An exposed phenylalanine, flanked by aliphatic side chains and a rim of acidic residues, marks the mostly helical binding site on this PIN domain-containing protein from Sphingomonadaceae. The starting design is a helical minibinder of 88 residues. All structures and outcomes described here are computed, and none has been measured.

Target sequence: MKAVDTNILARFILADDEHQSAMASEILGAPVWVSLTVWLELGWVLSKRAALGRAMVADAIETLLQLGTIHTADRDGLSWAVTRYREGADWADMIHLVSARSVADGFVTFDRGIAIHAGQSPVPVETLI

Starting binder sequence: DFFEEAKEFLEKYGLPDEDMKKIIEAAKEAKEELEEEKNVDVYAGPNEVVEFEAASIGVISKARKGKLDIEAFKKHFKRIMKRLIKSQ

Target residues are labelled as such, and all others belong to the binder. Binder helix 3 lies across target F12, I13, M56 and T63, helix 1 meets target D59, and helix 4 runs past target F12, E18 and S25. Each trial modifies the current lead, which changes only when a variant improves on it.

Trial 1 tests Y13K+H76M. Y13 rests against target M56 and hydrogen-bonds to target D59, while H76 contacts target F12 and A15 and hydrogen-bonds to the backbone of the former. Predicted affinity decreases sharply, and the variant cannot be placed reliably. Removing rings that combine packing with hydrogen bonding is the likely cause, although their separate contributions are unknown.

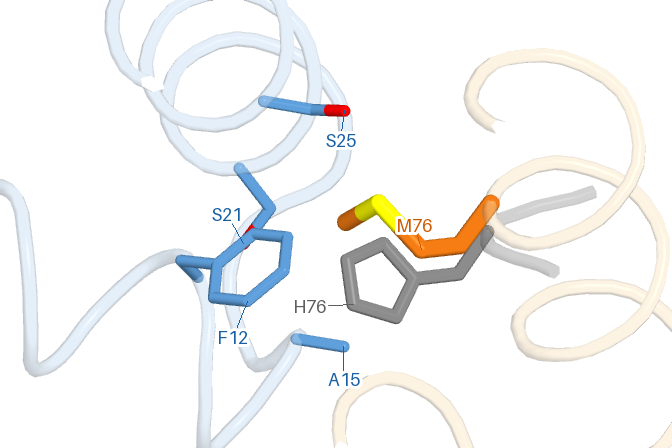
H76M is shown near target F12 and A15, with the old side chain gray, the new one orange and target residues blue. In every panel, a dashed line is a polar contact in that particular model; the text goes by what most predictions agree on, which may be fewer bonds.

Trial 2, A54L+G58Y, replaces an alanine lying against target F12 and a glycine whose backbone hydrogen-bonds to that of target I13. The pair is predicted to be severely damaging, and no dependable binding mode emerges. Helix 3 probably approaches the target too closely here to accommodate the added bulk.

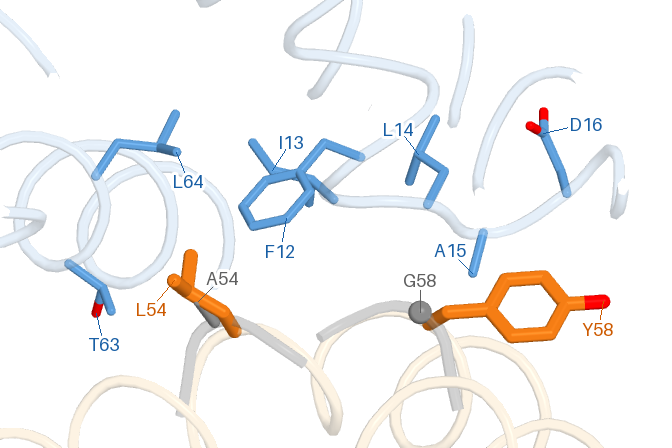
A54L+G58Y is shown with target F12, I13, L14 and T63.

In trial 3, K12E+I57K alters a lysine that forms a salt bridge with target D59 near target R86, and an isoleucine nestled among target I13, M56 and A60. Computed binding goes down steeply, leaving the binder's position uncertain. Plausibly, E12 repels the aspartate, K57 buries a charge in a nonpolar patch, or both.

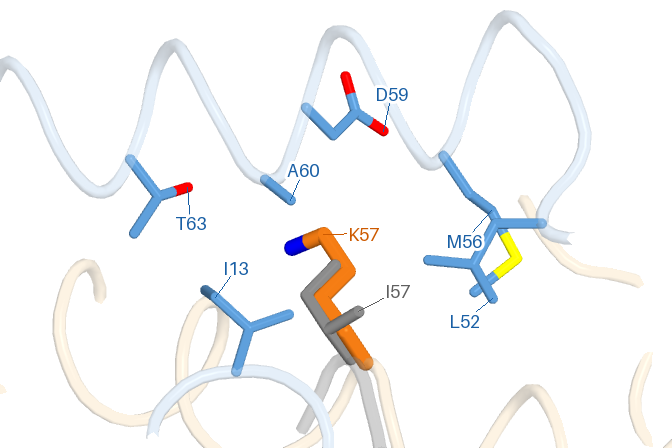
I57K is shown among target I13, M56 and A60.

Trial 4 makes Y13W+I57V, at the tyrosine bonded to target D59 and the isoleucine beside target I13. Predicted affinity decreases markedly. W13 lies against target A55, M56 and D59 without the hydrogen bond, and V57 keeps the isoleucine's partners. The missing bond or a looser fit of the smaller valine could be responsible.

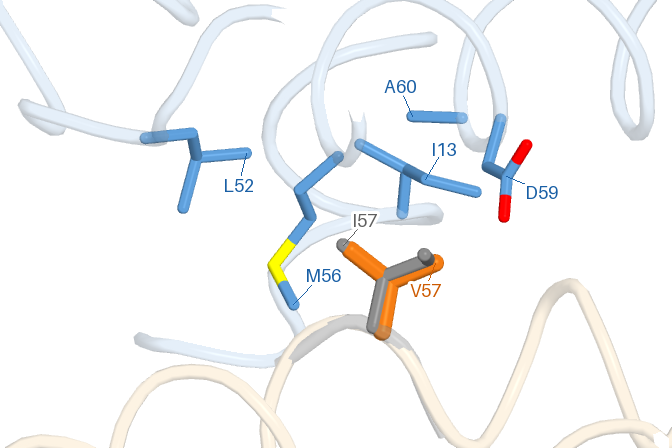
I57V is shown with target I13, M56 and A60.

Trial 5, Y13F+R79P, removes the hydroxyl directed at target D59 and an arginine that lies along target A22 and S25. This is predicted to be highly damaging. F13 retains packing but no hydrogen bond, P79 has no persistent target contact, and I57 loses target M56. Proline may also distort helix 4, so the cost of the hydroxyl alone is unresolved.

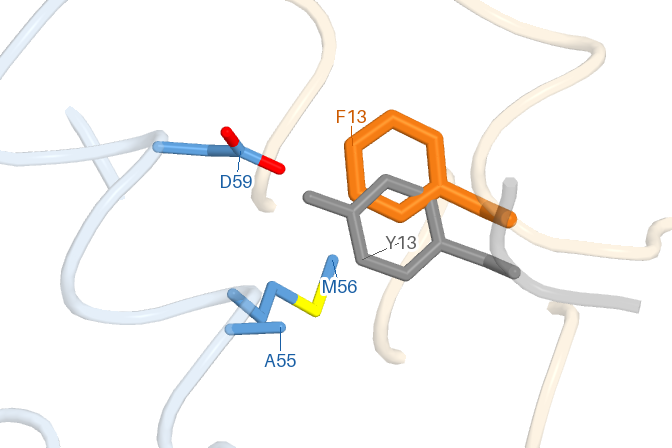
Y13F is shown beside target A55, M56 and D59.

Trial 6 introduces E51K+A54K, where E51 only grazes target F12 and L67 and A54 sits against target F12. Computed binding goes down substantially, with no reliable arrangement of the complex. A long, charged side chain at position 54 probably suits neither the space nor its hydrophobic surroundings.

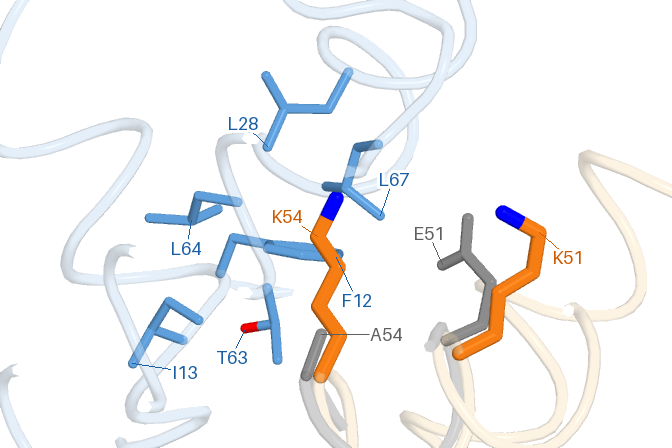
E51K+A54K is overlaid on the earlier design's pose, near target F12, I13 and L67.

Trial 7, N47Q+E51A, changes an asparagine with no lasting target contact and the same peripheral glutamate. Predicted affinity increases, and the variant becomes the current lead. Q47 hydrogen-bonds to the backbone of target Q66 and G68, while A51 has no regular partner. Elsewhere, V50 reaches target L67, E53 hydrogen-bonds to target T63 and R79 pairs with target E18, although the G58 backbone bond is lost. Glutamine's extra methylene plausibly brings its amide within reach of the target backbone, but alanine may also help by favoring the helix.

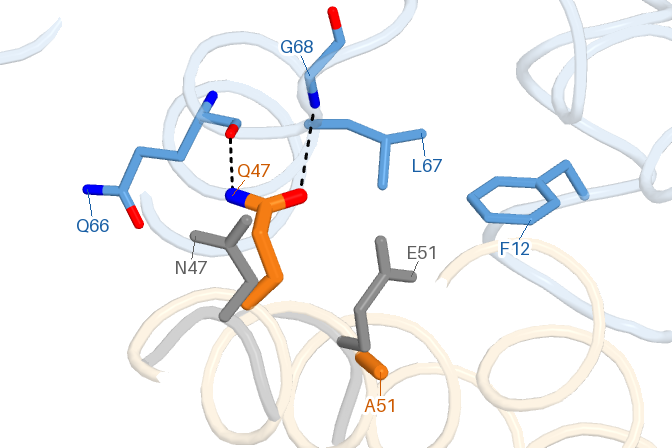
N47Q+E51A is shown with target F12, Q66, L67 and G68.

In trial 8, A54Q+H76L replaces residues that both rest against target F12. The combination is predicted to be strongly damaging, and the binder finds no well-defined position. Glutamine may crowd the interface, and leucine cannot reproduce the histidine's hydrogen bond.

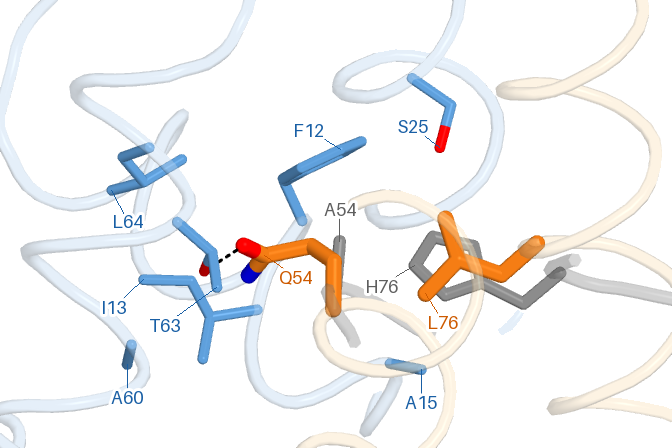
A54Q+H76L is shown around target F12, I13 and A15.

Trial 9 tests V59A+R79S. V59 has no stable target contact, whereas R79 forms a salt bridge with target E18 and touches target A22 and S25. The replacements are predicted to be tolerated, with essentially no change, and are not carried forward. S79 merely brushes target S25, suggesting that the arginine's contacts are dispensable here, unless A59 compensates.

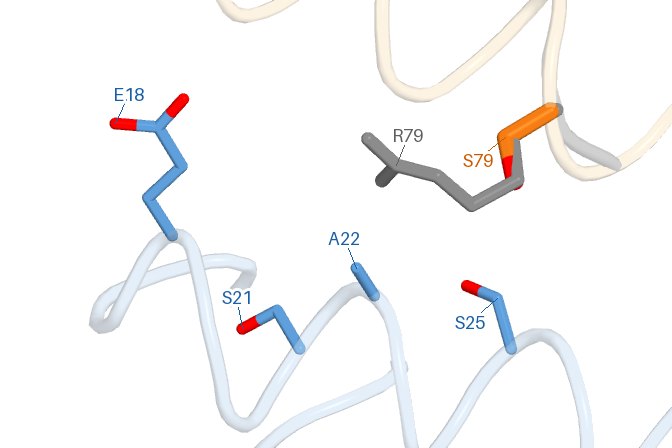
R79S is shown facing target E18, A22 and S25.

Trial 10, K12R+V50I, enlarges the lysine paired with target D59 and the valine against target Q66 and L67. Predicted affinity decreases. R12 keeps the salt bridge, I50 adds target T63 and the G58 backbone bond returns, but H76 loses its packing against target F12. A small shift of the binder is possible, though the contacts offer no clear explanation.

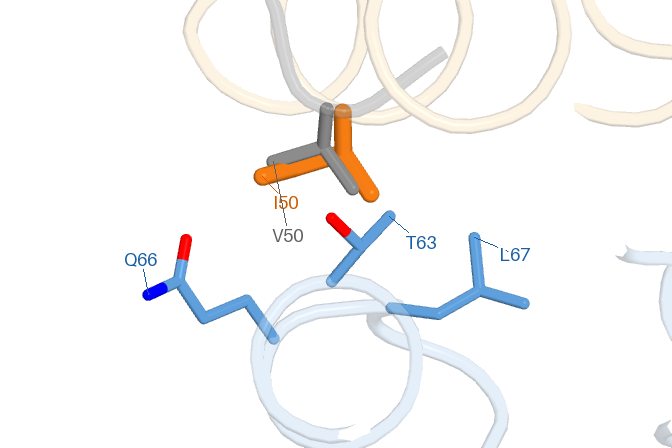
V50I is shown against target T63, Q66 and L67.

Trial 11 applies K12A+G58D to that same lysine and to the glycine now skimming target I13 and L14. Computed binding goes down sharply. A12 gives up the salt bridge, D58 meets target L14 and A15, and helix 4 loses contacts with target F12 and E18. Both the missing charge pair and a carboxylate against nonpolar residues are plausible penalties.

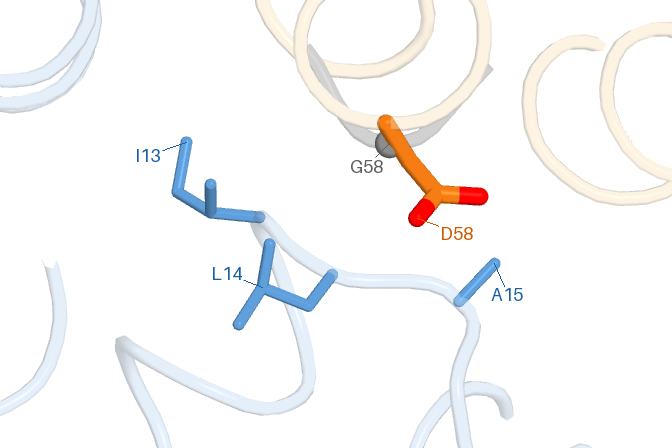
G58D is shown next to target I13, L14 and A15.

Trial 12, F77Y+R79S, changes a phenylalanine without sustained target contact and again removes the arginine paired with target E18. It is predicted to be damaging. Y77 does not engage the target, and S79 only grazes target S25. Because R79S is tolerated in trial 9, F77Y is the likelier cause, perhaps through disturbed packing within the binder.

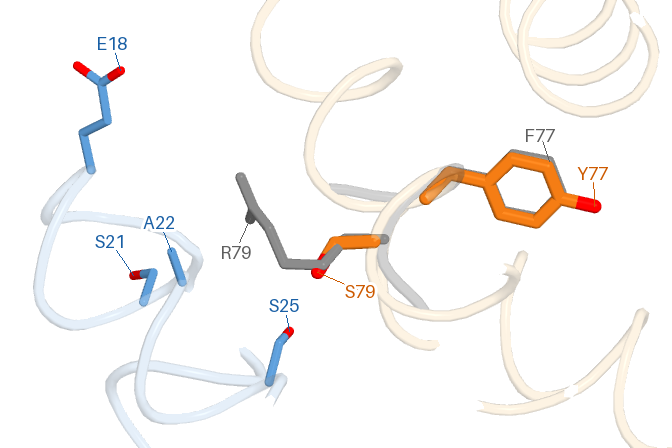
F77Y+R79S is shown with target E18, A22 and S25.

In trial 13, A54W+K75R replaces the alanine against target F12 and a lysine in marginal contact with target E18. Predicted affinity decreases greatly, and no credible complex is obtained. The indole is probably too large for the space that alanine's methyl group occupies.

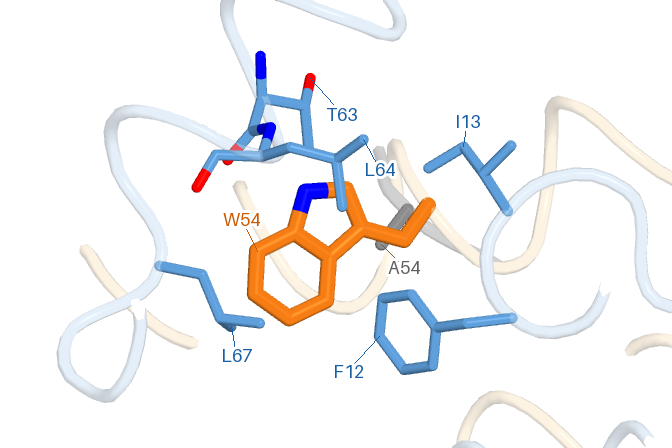
A54W is overlaid on the earlier design's pose, near target F12, I13 and L64.

Trial 14 makes V50Y+E53S, where V50 contacts target Q66 and L67 and E53 hydrogen-bonds to target T63. The pair is predicted to be very damaging. Y50 keeps only target Q66, S53 hardly reaches target T63, and Q47 loses its bond to target G68. The ring may displace this end of helix 3, while serine appears too short to substitute for glutamate.

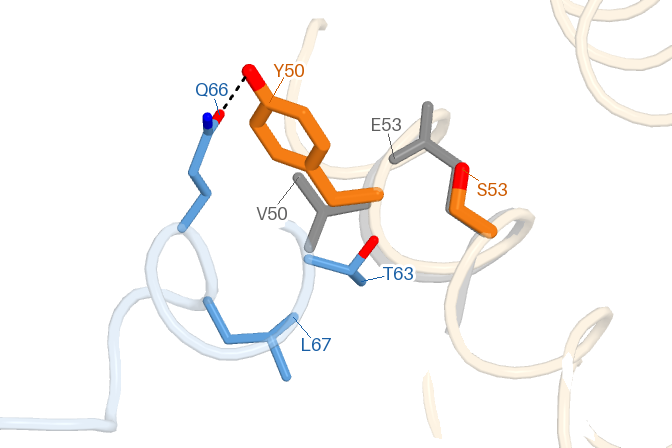
V50Y+E53S is shown opposite target T63, Q66 and L67.

Trial 15, F9W+R79Y, alters the phenylalanine against target D59 and the arginine spanning target E18, A22 and S25. Computed binding goes down. W9 keeps the same partner, while Y79 touches target S25 and exchanges the salt bridge for a hydrogen bond to target E26. Either larger ring may fit poorly, but the contacts do not settle which.

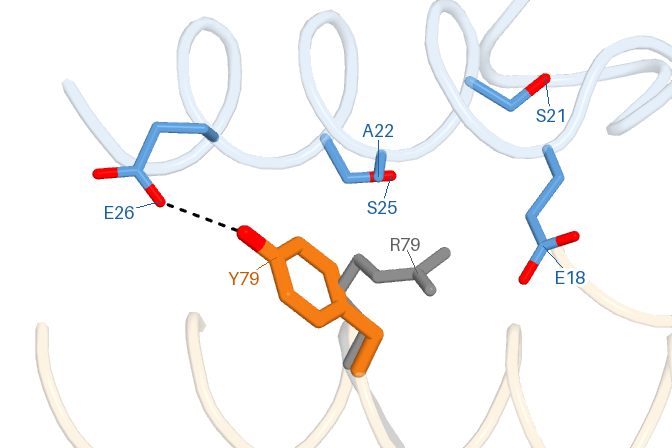
R79Y is shown with target E18, S25 and E26.

Trial 16 tests A54M+K75I, at the alanine beside target F12 and the lysine loosely adjoining target E18. Predicted affinity decreases steeply. I75 has no regular partner, and M54 reaches target F12, I13, T63 and L64, yet Q47 loses its bonds to the target backbone and V50 leaves target L67. Methionine seems to wedge helix 3 away, gaining local contacts at the expense of its neighbors.

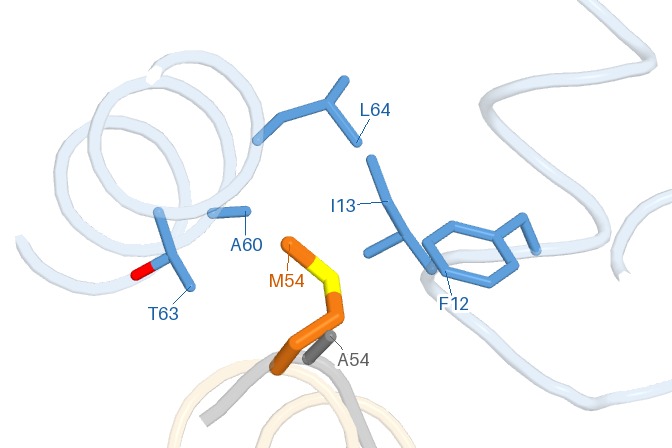
A54M is shown among target F12, I13, T63 and L64.

Trial 17, A72K+F73H, changes adjacent helix 4 residues, neither in consistent contact with the target. The pair is predicted to be advantageous and joins the current lead. K72 hydrogen-bonds to the backbone of target A15, while H73 remains unengaged. The G58 backbone bond returns, Q47 and I57 extend their packing, and E53 loses its hydrogen bond. Lysine's reach toward the target loop is a likely benefit, although H73 could contribute through the fold.

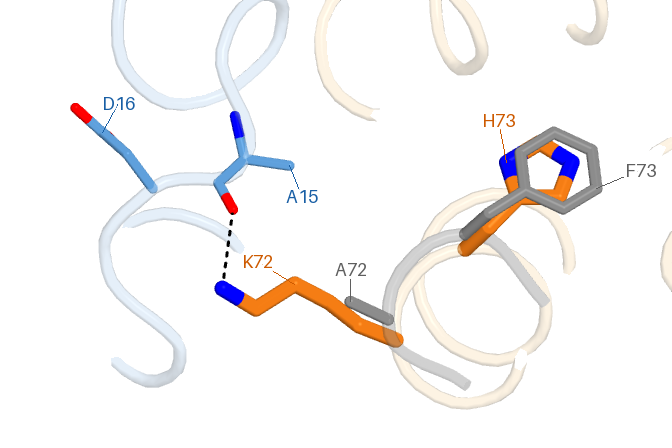
A72K+F73H is shown near target A15 and D16.

In trial 18, R79N+S87A replaces the arginine paired with target E18 and a serine that just reaches target G29. Computed binding goes down markedly. N79 only skims target A22 and S25, and A87 has no lasting contact. Since serine at position 79 also forfeits the salt bridge and is tolerated in trial 9, the lost contacts do not explain so large a drop.

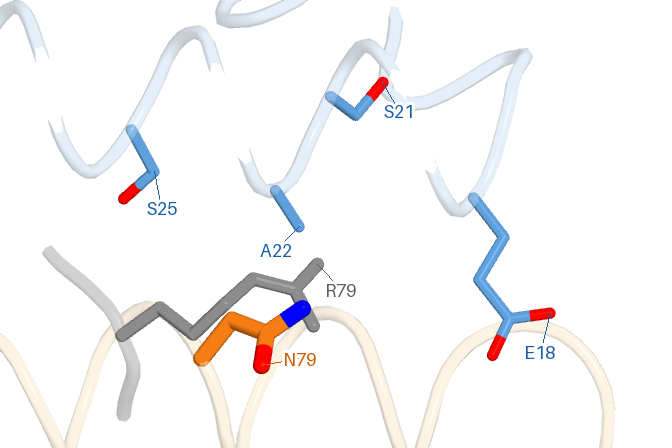
R79N is shown facing target E18, A22 and S25.

Trial 19 makes E25N+K75R, at a helix 2 glutamate with no target partner and the lysine at the margin of target E18. Predicted affinity increases, and both replacements are kept. R75 forms a salt bridge with target E18, while N25 stays off the interface. Arginine's longer reach probably helps, though E25N is not tested separately. The result also points to A54W as the liability in trial 13.

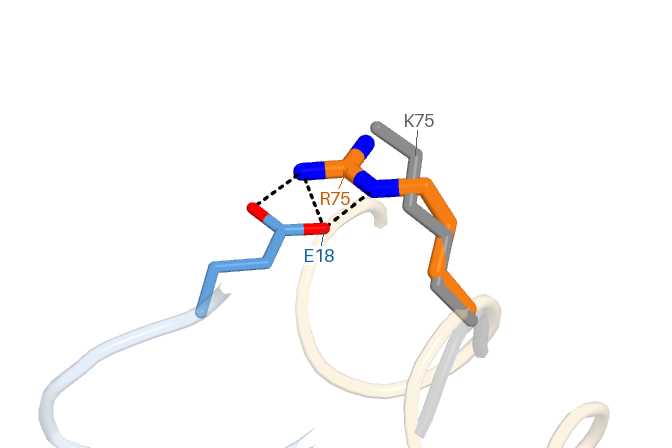
K75R is shown with target E18.

The best design overall is that of trial 19, carrying E25N+N47Q+E51A+A72K+F73H+K75R. Its predicted affinity is far above that of the starting design, and its interface is modelled with confidence.

Final binder sequence: DFFEEAKEFLEKYGLPDEDMKKIINAAKEAKEELEEEKNVDVYAGPQEVVAFEAASIGVISKARKGKLDIEKHKRHFKRIMKRLIKSQ

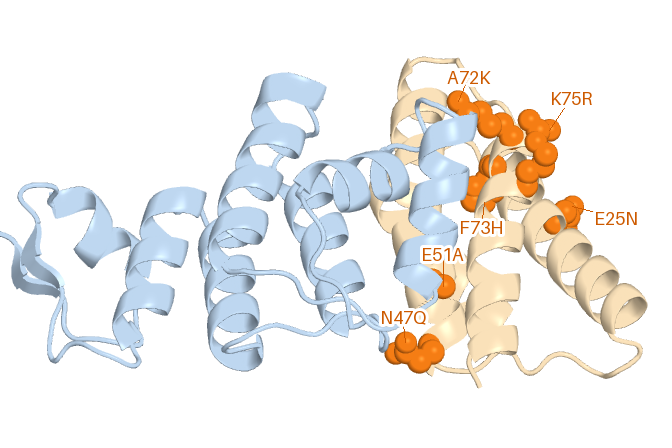
The final complex is shown with the target pale blue, the binder pale orange and side chains that differ from the start as orange spheres.

The predictions favor a close-fitting hydrophobic center surrounded by long polar side chains. At the center, they favor a small A54 against target F12, G58 beside the backbone of target I13, and aliphatic residues, I57 among target I13, M56 and A60 and V50 beside target L67. Y13 and H76 supply rings that also hydrogen-bond, and K12 pairs with target D59. At the rim, the favored residues are Q47, reaching the backbone of target Q66 and G68, K72, reaching that of target A15, and R75, pairing with target E18. Arginine remains the safest choice at position 79, although serine can be tolerated. Because the replacements come in pairs, these individual preferences are inferences. The predictions most consistently disfavor enlarging position 54, and they also argue against bulk or charge at 58, charge at 57, larger residues at 50, and loss of the hydrogen bonds from Y13 and H76.